Scientist: One helical aspartate of fluorescence recovery protein, our target, touches three residues of the starting nanobody.

The target is: MQHSTWTEAEKKIARRVFNAALQRELVQVMAEFKRRAAGASDPDDMWSVQEYLAETRRQIDTKYDFRYSQLLIVFGRLLRENSIEEGDLSGLSDEKLRYVRSVASL

The starting binder is: EVQLVESGGGLVQPGGSLTLSCAASGFTFSFSTMAWYRQAPGKKRELVAAIKRLGSTKYMDSVKGRFTISRDNAKNSVYLQMNSLRAEDTAVYYCARRDPEDDGLLSWGQGTLVTVSS

Backbone model:
Amino acid sequence: MQHSTWTEAEKKIARRVFNAALQRELVQVMAEFKRRAAGASDPDDMWSVQEYLAETRRQIDTKYDFRYSQLLIVFGRLLRENSIEEGDLSGLSDEKLRYVRSVASL
Amino acid sequence: EVQLVESGGGLVQPGGSLTLSCAASGFTFSFSTMAWYRQAPGKKRELVAAIKRLGSTKYMDSVKGRFTISRDNAKNSVYLQMNSLRAEDTAVYYCARRDPEDDGLLSWGQGTLVTVSS
């Protein structure tokens, strides 16, 4: 369990890395939305696209939990998924980086 | 400093509608889960609705289908559209924000009174 305090410098890094990863994921969702919309050939395809977007929004909202007690878990997941690189987190304490790596190795 | 300013409360007849607004400042609004709570006289404050940063919502059972929470990240604002109002909806309504620094701690506005009465 995470017990470390976050310095203001670390908070700035966390906000930047978190938001950049979220934005990259949203770009991918937009691309998939466009692909599905372009492939739609009948009215039921519209409702399928709506369902895709609603579920994807829910999943992303759950995954990107911005609380400092949860951020190292979030970053560990992102590192495991290759959505960020460890170098992106440069400036976090060694203790925090070790925790992120341990979460990523699960 | 975190500030949450509610508006839009008032007196309304049963079956009527109101829109509550919350203007937020002093934090990165787009990162925060926002909520509306209410407190009727002599009762504990209860969650009415919540909305996450991308728009995923949660509602208490008694307001589903009647109330809609929404947010406008460009205006740093949260709204509660209340339709088909009932006497039991009478309460002070509070805008709330989950504090990223302390799990379970909420920042609160001052509240806006909604009275549903004939």

What surrounds that aspartate?

Colleague: It is D61, numbering each chain sequentially rather than by an antibody scheme, and the binder's CDR2 loop gathers around it. CDR1 lies against target F18 and F66, while CDR3 meets K11 and the stretch from F66 to S69. Every structure and outcome here is computed, with nothing measured in a lab.

Scientist: Does the binder attach better after the swap S56K?

Colleague: No, it is predicted to attach far less well. Binder S56 hydrogen-bonds to target D61 through both backbone and side chain, whereas the mutant has no reliable pose. Lysine's complementary charge apparently cannot replace a short hydroxyl group.

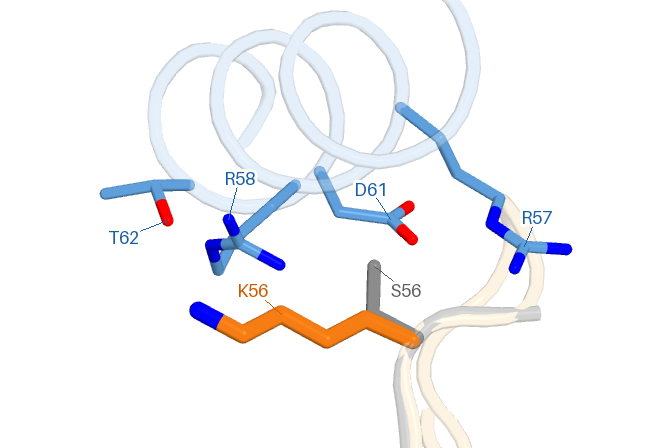
S56K is overlaid on the earlier pose near target R57, R58, D61 and T62, with the old side chain gray, the new orange and target residues blue. Throughout, dashed lines are the polar contacts of just the one model drawn; the discussion ignores those that don't recur across predictions.

Scientist: Might S56G with D103T bind more poorly?

Colleague: Yes, much poorer binding is expected, with no convincing placement. Glycine lacks the hydroxyl for target D61, and threonine lacks the charge of binder D103, which salt-bridges to target R67 and hydrogen-bonds to S69. Either loss could be responsible.

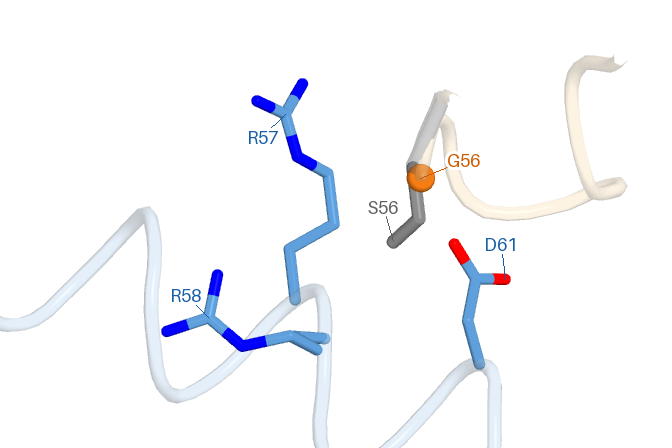
S56G is overlaid on the earlier pose beside target R57, R58 and D61.

Scientist: Any binding penalty from F31L, E101Y and D103Y together?

Colleague: Yes, a large predicted penalty, and the pose becomes uncertain. The tyrosines remove the acids paired with target K11 and R67, while leucine shrinks the side chain against F18 and F66. Their separate costs are unknown.

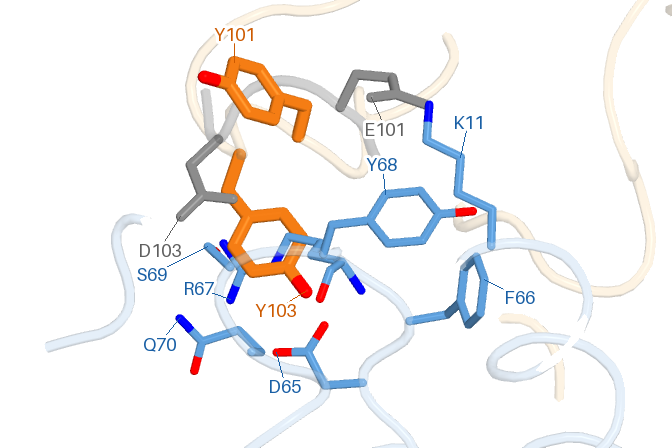
D103Y and E101Y are overlaid on the earlier pose near target K11, R67, Y68 and S69.

Scientist: Estimate whether R53L improves, impairs or maintains binding.

Colleague: It likely improves it greatly, and this mutant becomes the running best. Arginine rests against target L22; leucine instead meets F18, and its backbone hydrogen-bonds to D61. A compact nonpolar side chain probably suits this greasy patch and lets the loop settle.

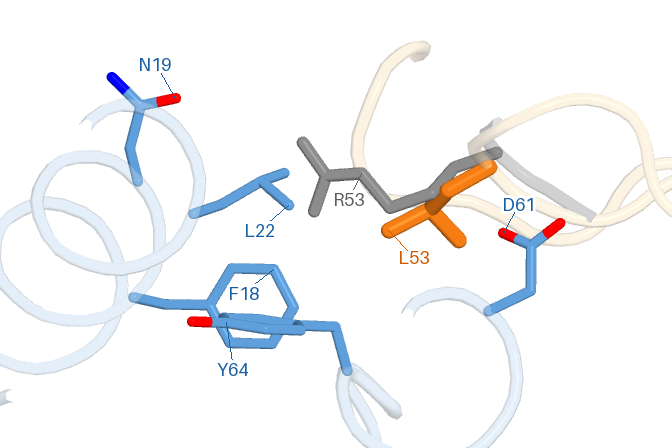
R53L is shown among target F18, L22, D61 and Y64.

Scientist: Building on that, what do G55D and R98G do?

Colleague: They severely impair predicted binding, leaving no trustworthy pose. Binder G55 gives target D61 a backbone hydrogen bond, so aspartate there may crowd or repel it. Removing binder R98 also sacrifices a salt bridge with target D65.

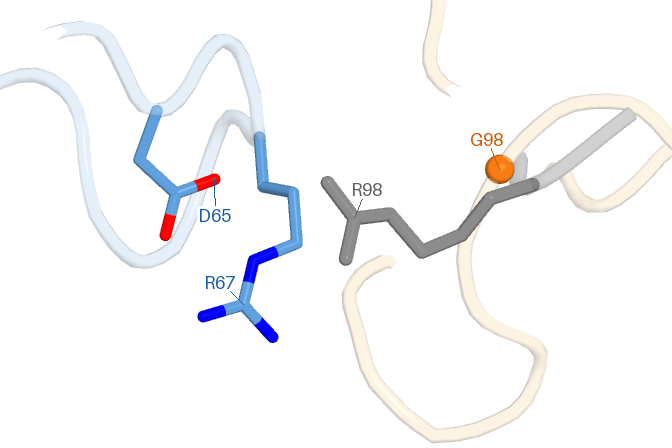
R98G is shown beside target D65 and R67.

Scientist: Does the binder attach better after G104Y?

Colleague: No, it is modelled to attach about as before, so the swap is left out. Neither residue touches the target consistently. Binder R98 loses its bridge to target D65 at no evident cost.

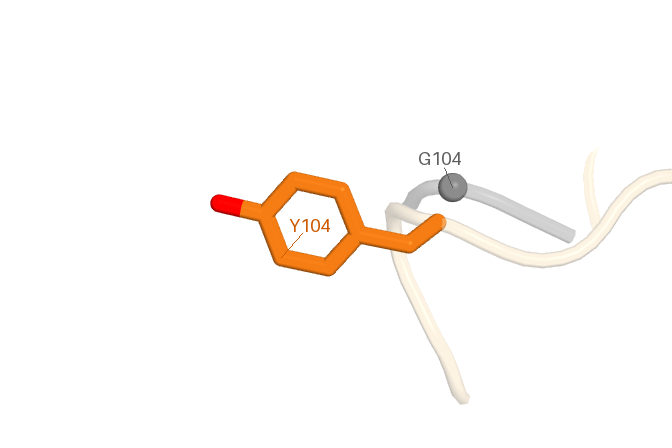
G104Y is shown with no target residue close enough to draw.

Scientist: Might K52S, L53F and D103A together bind more poorly?

Colleague: Yes, far poorer binding is expected. They alter the residues lying against target D61 and F18 and remove the acid paired with R67. Without a dependable pose, the blame cannot be divided.

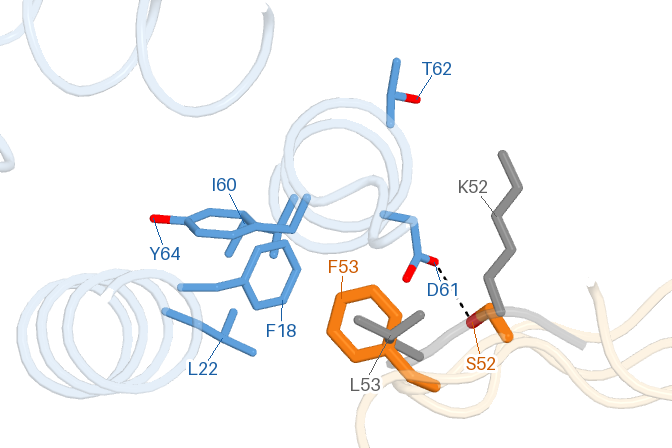
L53F and K52S are shown near target F18, L22, D61 and Y64.

Scientist: Any penalty from F31L, S56T and L106A?

Colleague: None is predicted, and no bonus either, so the running best stands. Binder L31 keeps target F18 and F66 but gives up R15 and N19, while threonine preserves serine's bonds to D61. Binder position 106 has no lasting contact either way, and D103 stops packing against target R67.

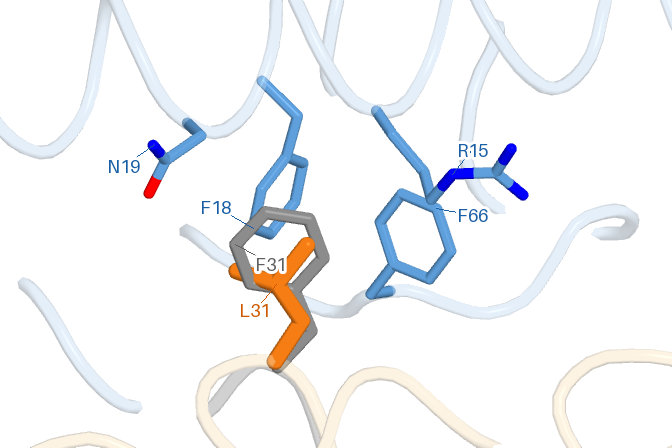
F31L is shown with target R15, F18, N19 and F66.

Scientist: Would L53F alone improve, impair or maintain binding?

Colleague: It likely impairs it. The backbone bond to target D61 survives, but the ring leaves F18 for L22, D61 and Y64, and binder F31 loses target R15. Phenylalanine seems too bulky for leucine's place.

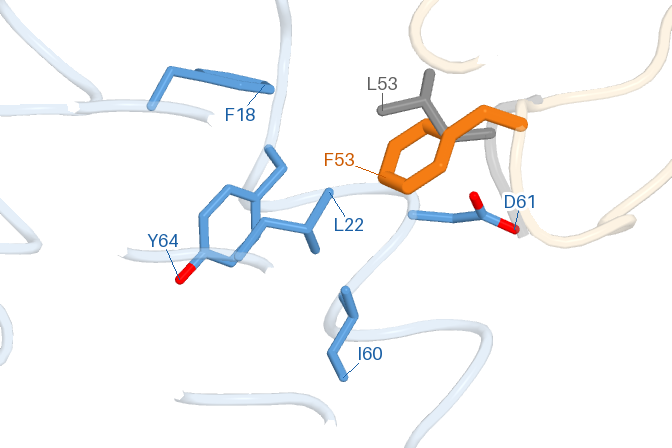
L53F is shown among target F18, L22, D61 and Y64.

Scientist: Explain what F31L with T33V does.

Colleague: The pair enhances predicted binding and joins R53L in the running best. Binder L31 holds target R15, F18 and F66, shedding only N19. Position 33 makes no stable contact before or after, so the contacts don't explain the gain, and neither swap earns sole credit.

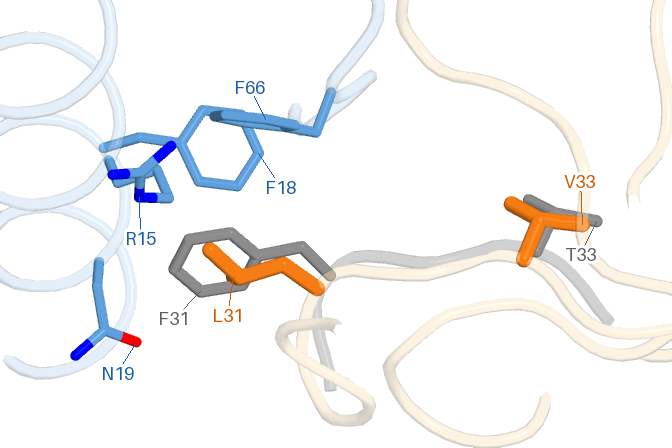
F31L and T33V are shown with target R15, F18, N19 and F66.

Scientist: Does it attach better with L31I, S56D and P100D?

Colleague: No, far less well in the prediction, and the pose moves. Binder I31 adds contact with target N19, but D56 puts a negative charge beside D61. Binder P100 lies against target F66 and Y68 and shares a backbone hydrogen bond with Y68, which its replacement merely grazes. Binder R98 also loses target D65 and R67. Repulsion and lost packing plausibly both contribute.

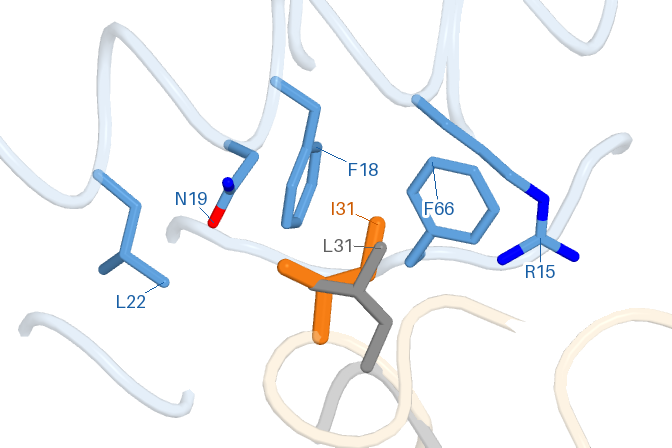
L31I is shown near target R15, F18, N19 and F66.

Scientist: Might the M34T mutant bind more poorly?

Colleague: Yes, poorer binding is expected. Neither residue has a persistent target contact, so the interface offers no explanation. This methionine usually faces a nanobody's core and may support CDR1.

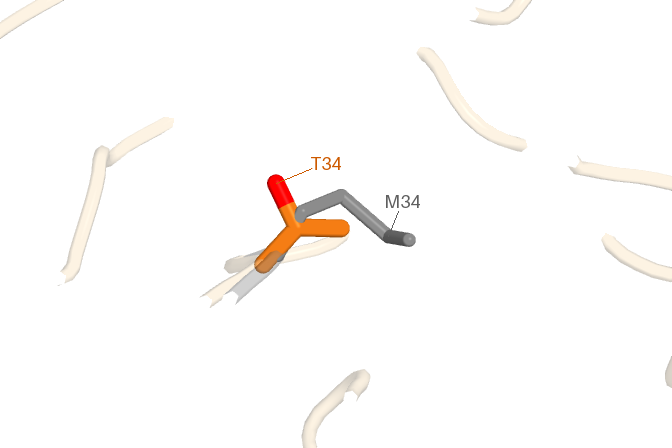
M34T is shown with no target residue within drawing range.

Scientist: Any penalty from S56T, T57A and G104Y?

Colleague: None; it's a predicted bonus, and all three enter the running best. Binder T56 keeps serine's bonds to target D61, while positions 57 and 104 have no regular target contact. S56T and G104Y each appear in earlier neutral mutants, but the background differs, so T57A cannot simply take the credit.

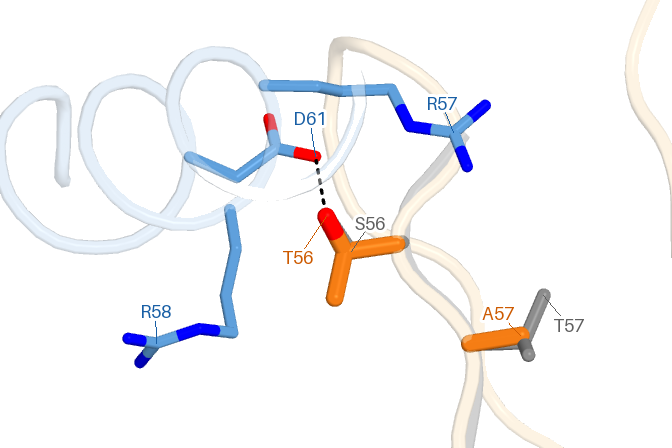
S56T and T57A are shown beside target R57, R58 and D61.

Scientist: Estimate the effect of P100A with E101Y.

Colleague: It likely impairs binding badly. Binder P100 and E101 normally share target Y68, with E101 bridging to K11. The mutant sits differently: A100 brushes target R36, Y101 rests on R35 and R36, and D103 loses R67 and S69. The original pair may keep CDR3 in position.

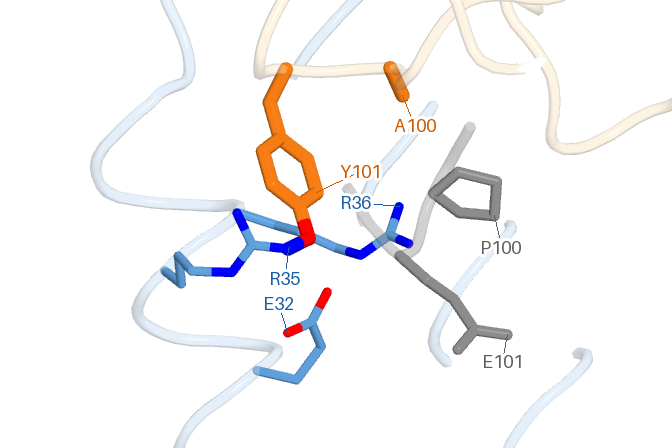
E101Y and P100A are shown near target E32, R35 and R36, with the old binder overlaid on the new pose.

Scientist: What do L53F and T56S do to binding?

Colleague: They sharply impair it in the model. Phenylalanine again abandons target F18 for L22 and Y64, and binder P100 loses target F66. Serine retains the D61 bonds. The ring is the likelier culprit, given its earlier result, though T56S may add to the loss.

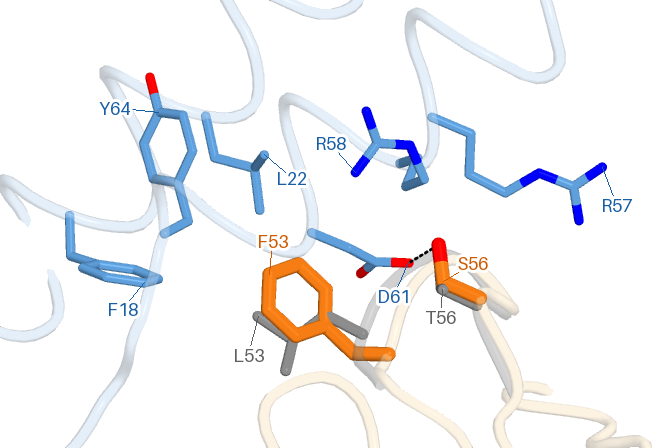
L53F and T56S are shown with target F18, L22, D61 and Y64.

Scientist: Does the binder attach better after P100L?

Colleague: No, it is predicted to attach less well. Leucine keeps the packing and backbone bond with target Y68 but loses F66, and binder D103 loses its bond to target S69. Proline's rigid ring probably shapes the loop to fit.

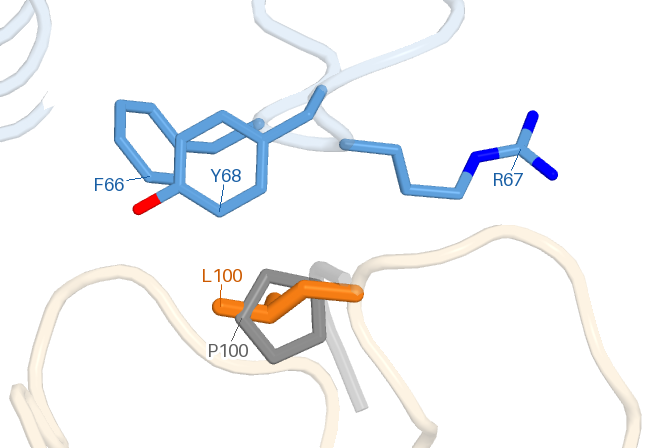
P100L is shown beside target F66, R67 and Y68.

Scientist: Which design comes out best overall?

Colleague: The one carrying F31L, T33V, R53L, S56T, T57A and G104Y. It is predicted to bind far better than the start, with a confidently modelled interface.

Its sequence is: EVQLVESGGGLVQPGGSLTLSCAASGFTFSLSVMAWYRQAPGKKRELVAAIKLLGTAKYMDSVKGRFTISRDNAKNSVYLQMNSLRAEDTAVYYCARRDPEDDYLLSWGQGTLVTVSS

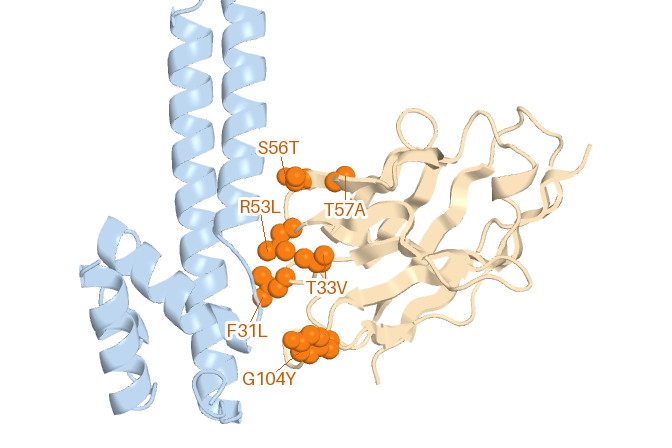
The final complex shows the target in pale blue and the binder in pale orange, with side chains that differ from the start as orange spheres.

Scientist: So what does this target want from a binder?

Colleague: The predictions favor a CDR2 that surrounds target D61 with backbone hydrogen bonds from positions 53 to 56, plus a small hydroxyl side chain at 56. They favor leucine at 53 against target F18, over arginine or phenylalanine. Leucine or phenylalanine at 31 covers target F18 and F66, and binder L54, never varied, lies against target L26, R57 and I60.

In CDR3, they favor proline at 100 against target F66 and Y68, with acids at 101 and 103 facing K11 and R67, and arginine at 98 near D65, though those charges change only in combined swaps. They disfavor lysine at 56, mutants that bring an acid next to target D61, and threonine in place of binder M34, even though it has no steady contact.